# A nanobody against a bacterial cytotoxin

This site on a bacterial cytotoxin asks one binder to satisfy several kinds of chemistry. Its strands carry positively charged arginines, a loop places a glutamate beside two prolines, and a helical stretch mixes charged and hydrophobic side chains. Covering these groups displaces water, whose interactions with the polar ones need replacing.

Target sequence: MRVVLARQVVDFVRRLPPEPKRRLRRALRDLAAQKGDLRALEPPLEGYCRLRVGGYRGVFSYAKRATIECIFAEQRSVVYELLLERVLDRLRSGQE

Starting nanobody (VHH): EVQLVESGGGLVQAGGSLRLSCVASGIDLEGYMLAWYRQPPGNERDWVATILKDKWVYADSVKGRFTVSRDNAKNTLYLQMNSLEPEDTATYYCWDYDDLIWGQGTLVTVSS

In silico complex, binder last:
Amino acid sequence: MRVVLARQVVDFVRRLPPEPKRRLRRALRDLAAQKGDLRALEPPLEGYCRLRVGGYRGVFSYAKRATIECIFAEQRSVVYELLLERVLDRLRSGQE
Amino acid sequence: EVQLVESGGGLVQAGGSLRLSCVASGIDLEGYMLAWYRQPPGNERDWVATILKDKWVYADSVKGRFTVSRDNAKNTLYLQMNSLEPEDTATYYCWDYDDLIWGQGTLVTVSS
Repeated sequence: MRVVLARQVVDFVRRLPPEPKRRLRRALRDLAAQKGDLRALEPPLEGYCRLRVGGYRGVFSYAKRATIECIFAEQRSVVYELLLERVLDRLRSGQE
Repeated sequence: EVQLVESGGGLVQAGGSLRLSCVASGIDLEGYMLAWYRQPPGNERDWVATILKDKWVYADSVKGRFTVSRDNAKNTLYLQMNSLEPEDTATYYCWDYDDLIWGQGTLVTVSS
């Protein structure tokens, strides 16, 4: 499958020290073959999956034309904060 | 090892209130995305609410009646249930999205 990285993912990986940068780049490359520590997320996050790489997480989804879209990469709690904010934007009517 | 232990379930009359607790060990709840789910008798598990830090979201069926909160000092997640209806009868579970850990559940029975 083809992996597309959002700007946030590219910028985050670029900022990493050499060792975690190499590990995360490898994990994102392996994602094209659907390899790695991957899990589908439960509601209300259905449709998203997470990639675990040590203390880091990637959030991705499947798109048309055999494409994987990785939209966030960060340390664990930061990535889930980004994802929850994105989901809250979808559900905002009636949540406030 | 991460463990989640629910408590506070019981029998309550319709219109009543109940507070559930989920005590965690092996993680600090503040940094984790957690949820409450429920499984009505003979039915599938339904999502109730999710919390991460100071953000939360509720299923439409419980909005305005249920409130999720966290006490970081006690490492405990709460579900305050008000205006309970017979349809809220279920086993309630807490869930850790990152570690994929369910608790054992606590039964809530709402009588008419």

All structures and outcomes here were computed, and none was measured. Residues are numbered sequentially along each chain, without an antibody numbering scheme. Each variant was compared with the parent sequence, meaning the best design up to that point.

## The helical face and the proline loop

The first variant changed Gly31 to Asp and Met33 to Leu in the binding loop CDR1, and Val57 to Ile in CDR2. It was superior by the score and became the parent sequence. Asp31 kept glycine's backbone hydrogen bond to target Arg76, while Leu33 retained target Tyr80 but lost Leu45 and Leu84. Ile57 reached target Leu84 and Leu91 as well as Leu88. Better coverage of these leucines may have helped, although no change was isolated.

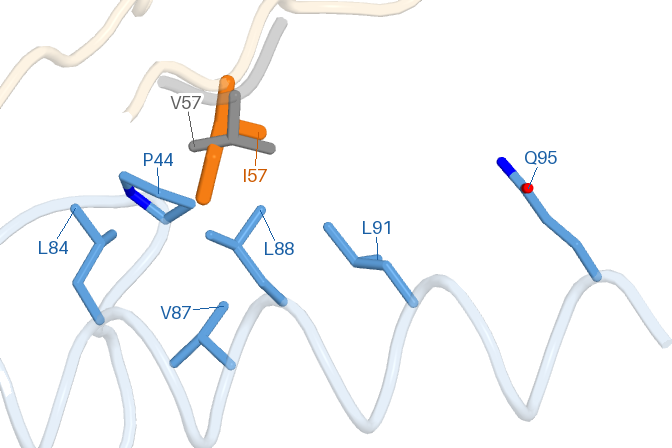
Val57 to Ile beside target Leu84, Leu88 and Leu91, with the old side chain gray, the new one orange and target residues blue. Throughout, dashed lines are the polar contacts of just the one model drawn; a bond that most other predictions lack is treated as absent in the text.

Changing Tyr32 and Leu33 in CDR1 and Tyr97 in CDR3, each to Phe, was predicted to be strongly deleterious. Phe32 still lay against target Arg76, and Phe33 spread from target Tyr80 to Ser77 and Glu81. Lacking a hydroxyl, Phe97 lost the hydrogen bond to the backbone of target Pro43 and traded Glu42 for Pro44. Either the missing bond or the bulk at 33 could have been responsible.

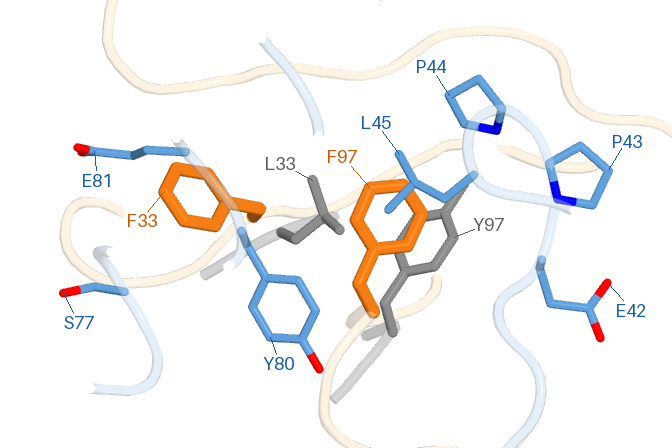
Tyr97 to Phe and Leu33 to Phe, with target Glu42 through Leu45, Ser77, Tyr80 and Glu81.

With Asp31 to Asn and Tyr97 to Asp, the design was inferior by the score. Asn31 preserved the backbone bond to target Arg76. Asp97 formed a salt bridge with target Arg39 but gave up Leu45 and the Pro43 bond, suggesting that a new charge pair was a poor substitute for tyrosine's fit.

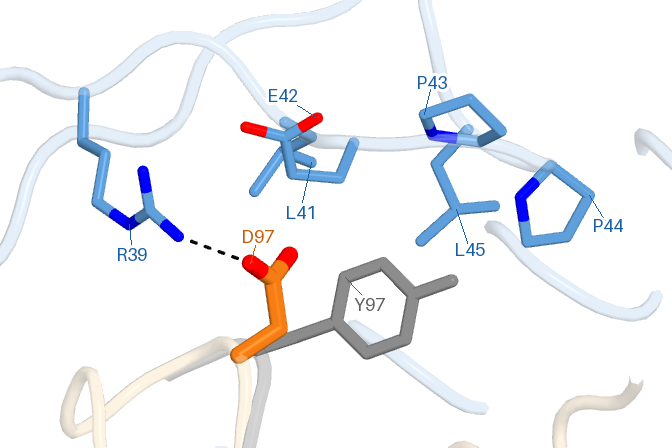
Tyr97 to Asp, with target Arg39, Glu42, Pro43 and Leu45.

A variant combining Asp31 to Glu, Leu33 to Phe and Tyr97 to Phe was far inferior by the score. Glu31 had no consistent partner, Phe33 met target Tyr80 and Leu84, and Phe97 touched only target Pro44. Both variants with this pair of phenylalanines thus lost the Pro43 bond and fell sharply, but the two changes could not be separated.

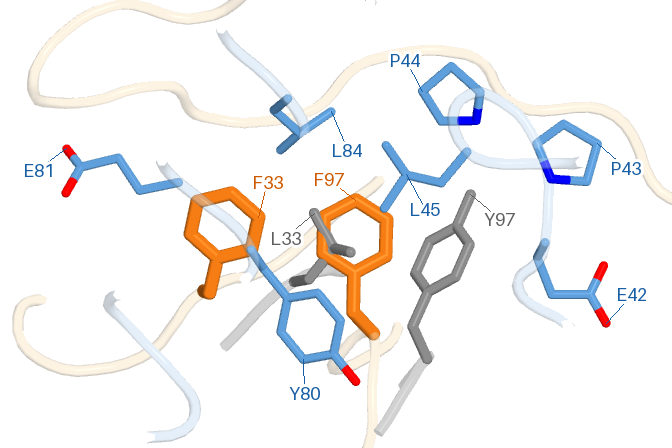
Tyr97 to Phe and Leu33 to Phe, with target Pro43, Pro44, Tyr80 and Leu84.

Lys53 to Tyr in CDR2, with Trp95 to His and Asp98 to Tyr in CDR3, was predicted to be highly deleterious. The variant could not be placed reliably on the target, so its contacts were unknown. In the parent sequence, Lys53 paired with target Glu81, Trp95 rested on target Glu42, and Asp98 bridged target Arg50 and Arg57. Removing complementary charges in two places plausibly unsettled the complex.

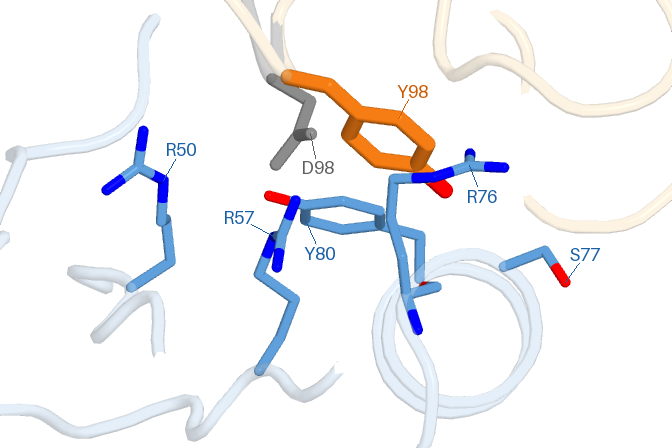
Asp98 to Tyr, with the variant overlaid on the parent's pose, near target Arg50, Arg57, Arg76 and Tyr80.

Leu52 to Val in CDR2 and Tyr97 to Lys gave a design inferior by the score. Val52 kept target Tyr80 and exchanged Glu81 for Leu84, while binder Lys53 lost its salt bridge. Lys97 hydrogen-bonded to the backbone of target Glu42 and Pro43 but left Leu45. Hydrogen bonding to this loop was apparently not enough to offset the losses.

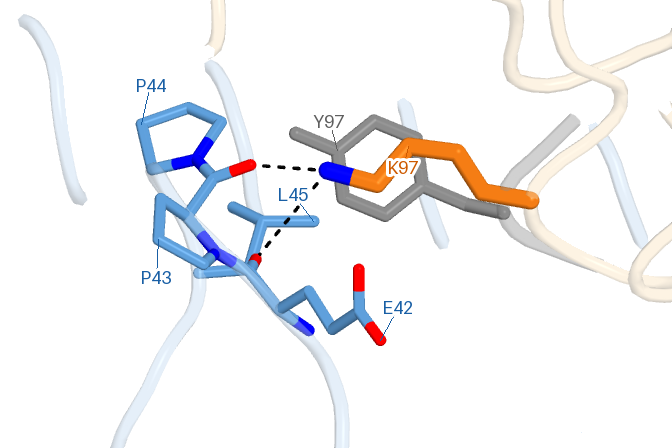
Tyr97 to Lys, with target Glu42, Pro43, Pro44 and Leu45.

## The strand surface and the leucine patch

Two CDR3 changes, Asp99 to Asn and Leu100 to Tyr, were predicted to be beneficial together and were carried forward. Asn99 replaced a salt bridge to target Arg52 with a hydrogen bond. Tyr100 stayed against target Arg39 and added a hydrogen bond to Glu42. A neutral amide beside binder Asp98 may have eased local repulsion, though the tyrosine could also have contributed.

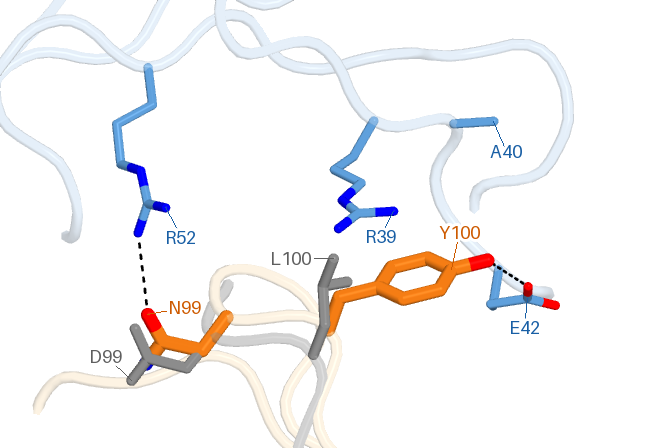
Leu100 to Tyr and Asp99 to Asn, with target Arg39, Ala40, Glu42 and Arg52.

Ile57 to Arg with Tyr100 to Phe was inferior by the score. Arg57 kept target Leu88, reached Leu84 and formed a salt bridge with Asp89. Phe100 lost the bond to target Glu42 but touched Ala40, Leu41 and Arg50 besides Arg39. These broader contacts did not explain the decline.

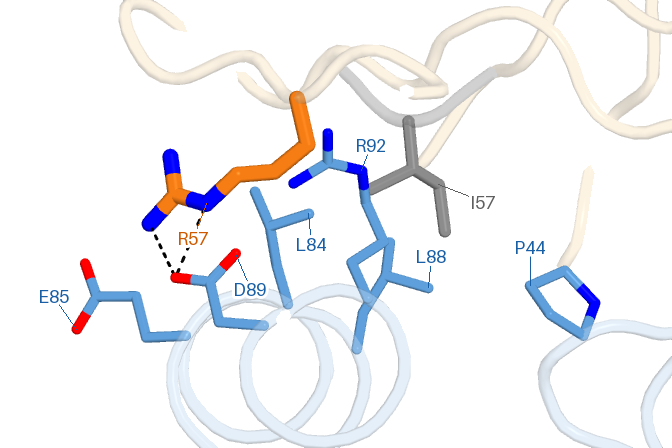
Ile57 to Arg, with target Leu84, Leu88, Asp89 and Arg92.

The pairing of Tyr97 to Gln and Tyr100 to Ile was predicted to be deleterious. Gln97 moved the hydrogen bond from the backbone of target Pro43 to that of Glu42 and contacted Leu41 instead of Leu45. Ile100 kept only target Arg39. As with Asp and Lys at 97, losing the ring against the loop was a possible cost.

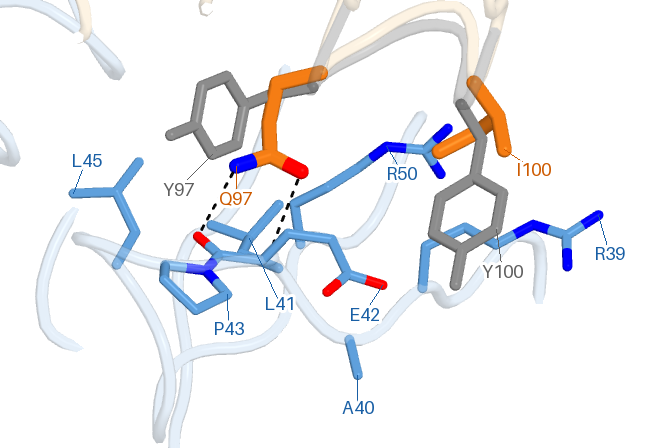
Tyr97 to Gln and Tyr100 to Ile, with target Arg39, Leu41, Glu42, Pro43 and Leu45.

Changing Trp56 to Thr in CDR2 and Tyr100 to Gly produced a variant superior by the score, which became the parent sequence. Trp56 had only grazed target Leu88, and Thr56 made no lasting contact. Gly100 surrendered the bond to target Glu42 and scarcely reached Arg39. The contacts offered no reason for the gain, but they implied that both large side chains were dispensable.

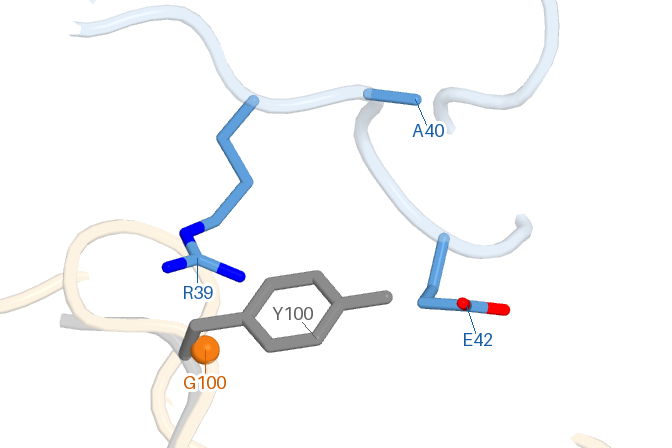
Tyr100 to Gly, with target Arg39, Ala40 and Glu42.

## The arginine cluster and the charged helix

On its own, Asp98 to Glu was predicted to be strongly deleterious. Asp98 had formed salt bridges with target Arg50 and Arg57 and had both packed against and hydrogen-bonded to Tyr80. Glu98 kept those bonds and added a bridge to target Arg52 and a backbone bond to Arg39, but lost the Tyr80 packing. Since the charge was unchanged, the extra methylene probably fitted poorly here.

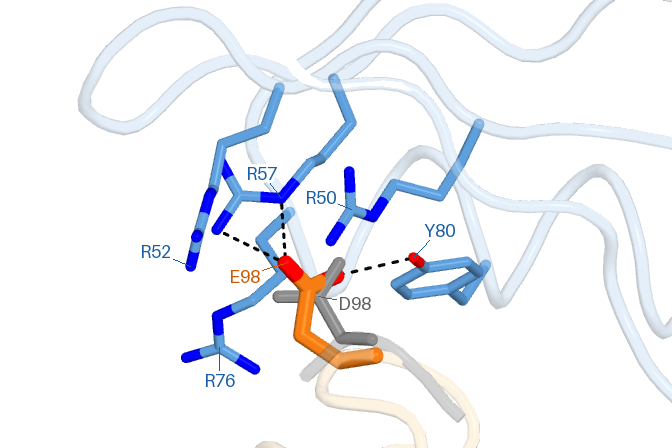
Asp98 to Glu among target Arg50, Arg52, Arg57, Arg76 and Tyr80.

Lys53 to Asn was predicted to be neutral and was not retained. The shorter, uncharged side chain lost the salt bridge to target Glu81 and only brushed that residue, while binder Asp31 gained contact with target Ser77. The bridge therefore seemed to contribute little, as is common for charge pairs open to water.

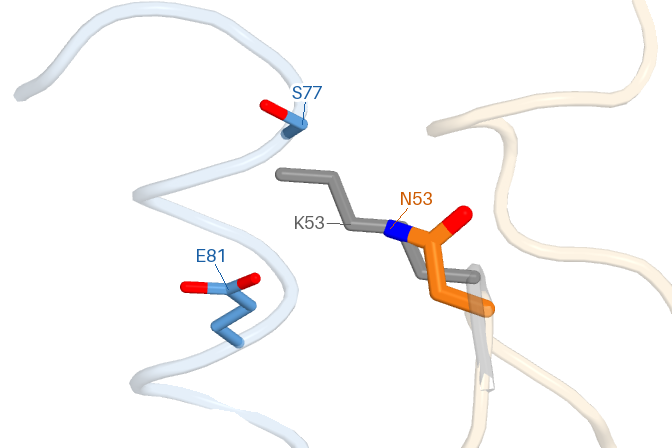
Lys53 to Asn, with target Ser77 and Glu81.

The single change of Leu29 to Val in CDR1 was superior by the score and entered the parent sequence. Neither residue made consistent contact with the target, but nearby binder Asp31 gained a salt bridge with target Arg76. The smaller, beta-branched valine may have acted indirectly by adjusting how the loop sat.

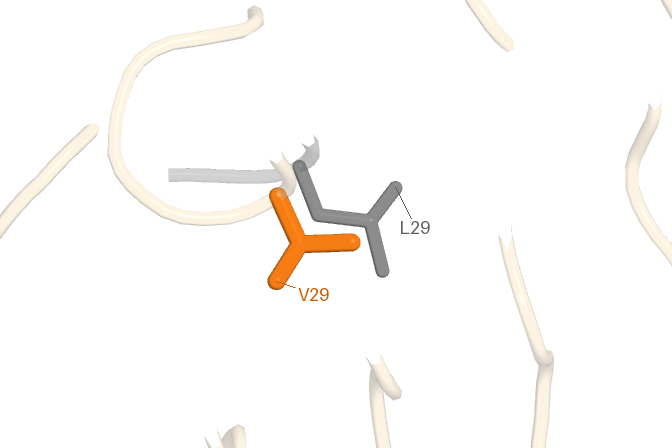
Leu29 to Val, with no target residue close enough to draw.

Together, Leu52 to Asn, Lys53 to Asn and Asp98 to Glu were far inferior by the score. Asn52 kept target Tyr80 and swapped Glu81 packing for a bond to the Ser77 backbone, and Asn53 lost lysine's bonds to target Ser77 and Glu81. Glu98 retained all of aspartate's contacts, this time including Tyr80 packing. Its earlier result made it the likeliest cause, although the contacts did not reveal why.

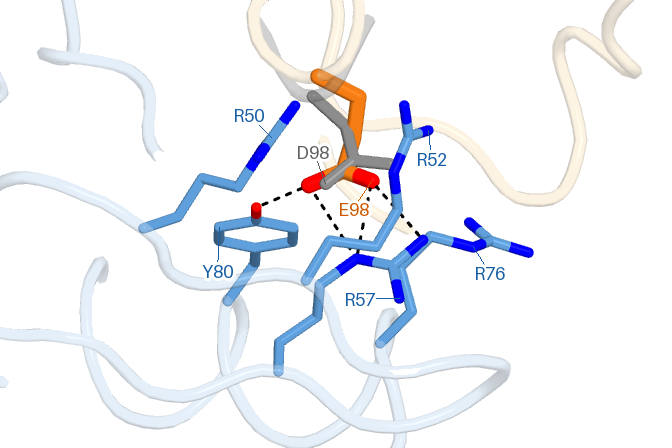
Asp98 to Glu, with target Arg50, Arg52, Arg57, Arg76 and Tyr80.

## The surfaces around the arginines

Tyr32 to Trp and Tyr97 to Trp were jointly predicted to be deleterious. Trp32 lay against target Arg76 as before. Trp97 covered the target loop from Leu41 to Leu45 but made no hydrogen bond to Pro43, and binder Trp47 lost its contact with that proline. The larger ring may have gained surface at the expense of a more specific fit.

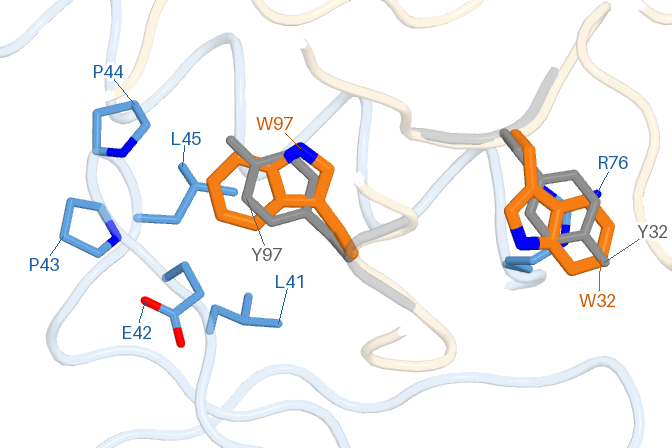
Tyr97 to Trp and Tyr32 to Trp, with target Leu41 through Leu45 and Arg76.

A variant carrying Asp31 to Trp, Leu52 to Trp and Asn99 to Asp was inferior by the score. Trp31 kept the backbone bond to target Arg76 but lost the salt bridge. Trp52 added target Ser77, Leu84 and a hydrogen bond to Glu81, while binder Lys53 lost its Ser77 bond and Glu81 packing. Asp99 restored the bridge to target Arg52. The lost charge at 31, crowding in CDR2 or the added charge at 99 could each have mattered.

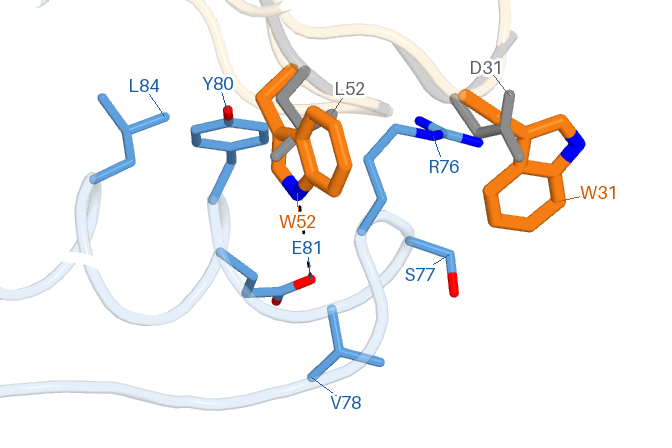
Leu52 to Trp and Asp31 to Trp, with target Arg76, Ser77, Tyr80, Glu81 and Leu84.

Thr50 to Val in CDR2, alongside Asp98 to Glu and Asn99 to Tyr, was predicted to be severely deleterious. Val50 made fuller contact with target Pro44. Glu98 gained a bridge to target Arg52 but lost the backbone bond to Arg50 and packing against Arg57 and Tyr80. Tyr99 merely skimmed target Arg39 and Arg52, to which asparagine had bonded. The result matched the other Glu98 variants.

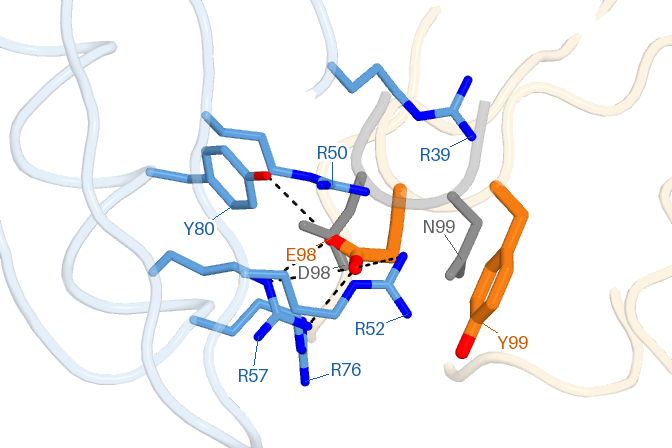
Asp98 to Glu and Asn99 to Tyr, with target Arg39, Arg50, Arg52, Arg57 and Tyr80.

Leu33 to Ile left the design about level by the score, so leucine stayed. Both isomers lay against target Tyr80, suggesting that either branching pattern was tolerated. Elsewhere, binder Tyr97 gained packing with target Pro43, and binder Asp31 lost its salt bridge.

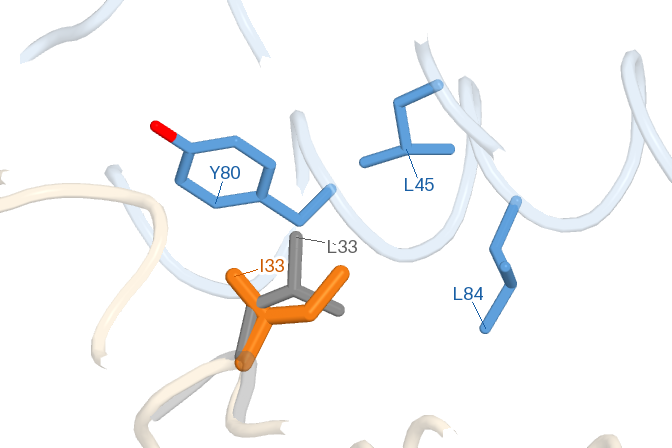
Leu33 to Ile, with target Leu45, Tyr80 and Leu84.

Changing Asn99 to Asp and Gly100 to Trp was predicted to be deleterious. Asp99 formed a salt bridge with target Arg52 but lost the backbone bond to Arg39, while Trp100 rested on target Arg39 and bonded to the Ala40 backbone. This was consistent with a preference for Asn at 99, though the tryptophan could equally have been at fault.

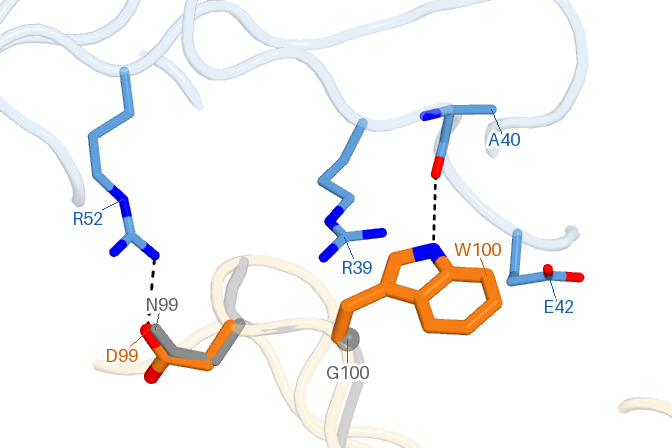
Gly100 to Trp and Asn99 to Asp, with target Arg39, Ala40, Glu42 and Arg52.

## The whole interface

The best design was the parent sequence established by Leu29 to Val. Relative to the start, it also carried Gly31 to Asp, Met33 to Leu, Trp56 to Thr, Val57 to Ile, Asp99 to Asn and Leu100 to Gly. It was far superior to the start by the score, and its interface was predicted with confidence.

Final nanobody: EVQLVESGGGLVQAGGSLRLSCVASGIDVEDYLLAWYRQPPGNERDWVATILKDKTIYADSVKGRFTVSRDNAKNTLYLQMNSLEPEDTATYYCWDYDNGIWGQGTLVTVSS

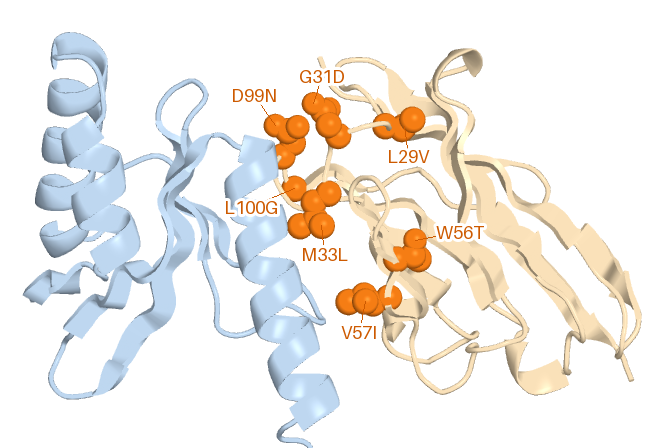
The final complex, with the target pale blue, the binder pale orange and side chains that differ from the start as orange spheres.

The predictions most clearly favored a short acidic side chain at binder position 98, where Asp engaged target Arg50, Arg57 and Tyr80. They also favored Tyr97, whose ring and hydroxyl suited the proline loop; every replacement fared worse, though always alongside other changes. Binder Tyr37, Trp47 and Trp95 completed the contact with that loop, and a neutral Asn99 bonded to target Arg39 and Arg52.

Along the helical face, the favored design placed aliphatic side chains at binder positions 33 and 52 against target Tyr80, and at 57 against Leu88. Binder Asp31 and Tyr32 met target Arg76, perhaps aided by Val29. Binder Lys55 paired with target Glu85 but was never varied, whereas Lys53 tolerated Asn, and small residues sufficed at 56 and 100.

The predictions argued against lengthening Asp98 to Glu and, less directly, against replacing Tyr97 or putting aromatic rings at 33 and 52. An extra salt bridge or a wider contact surface did not by itself signal stronger predicted binding.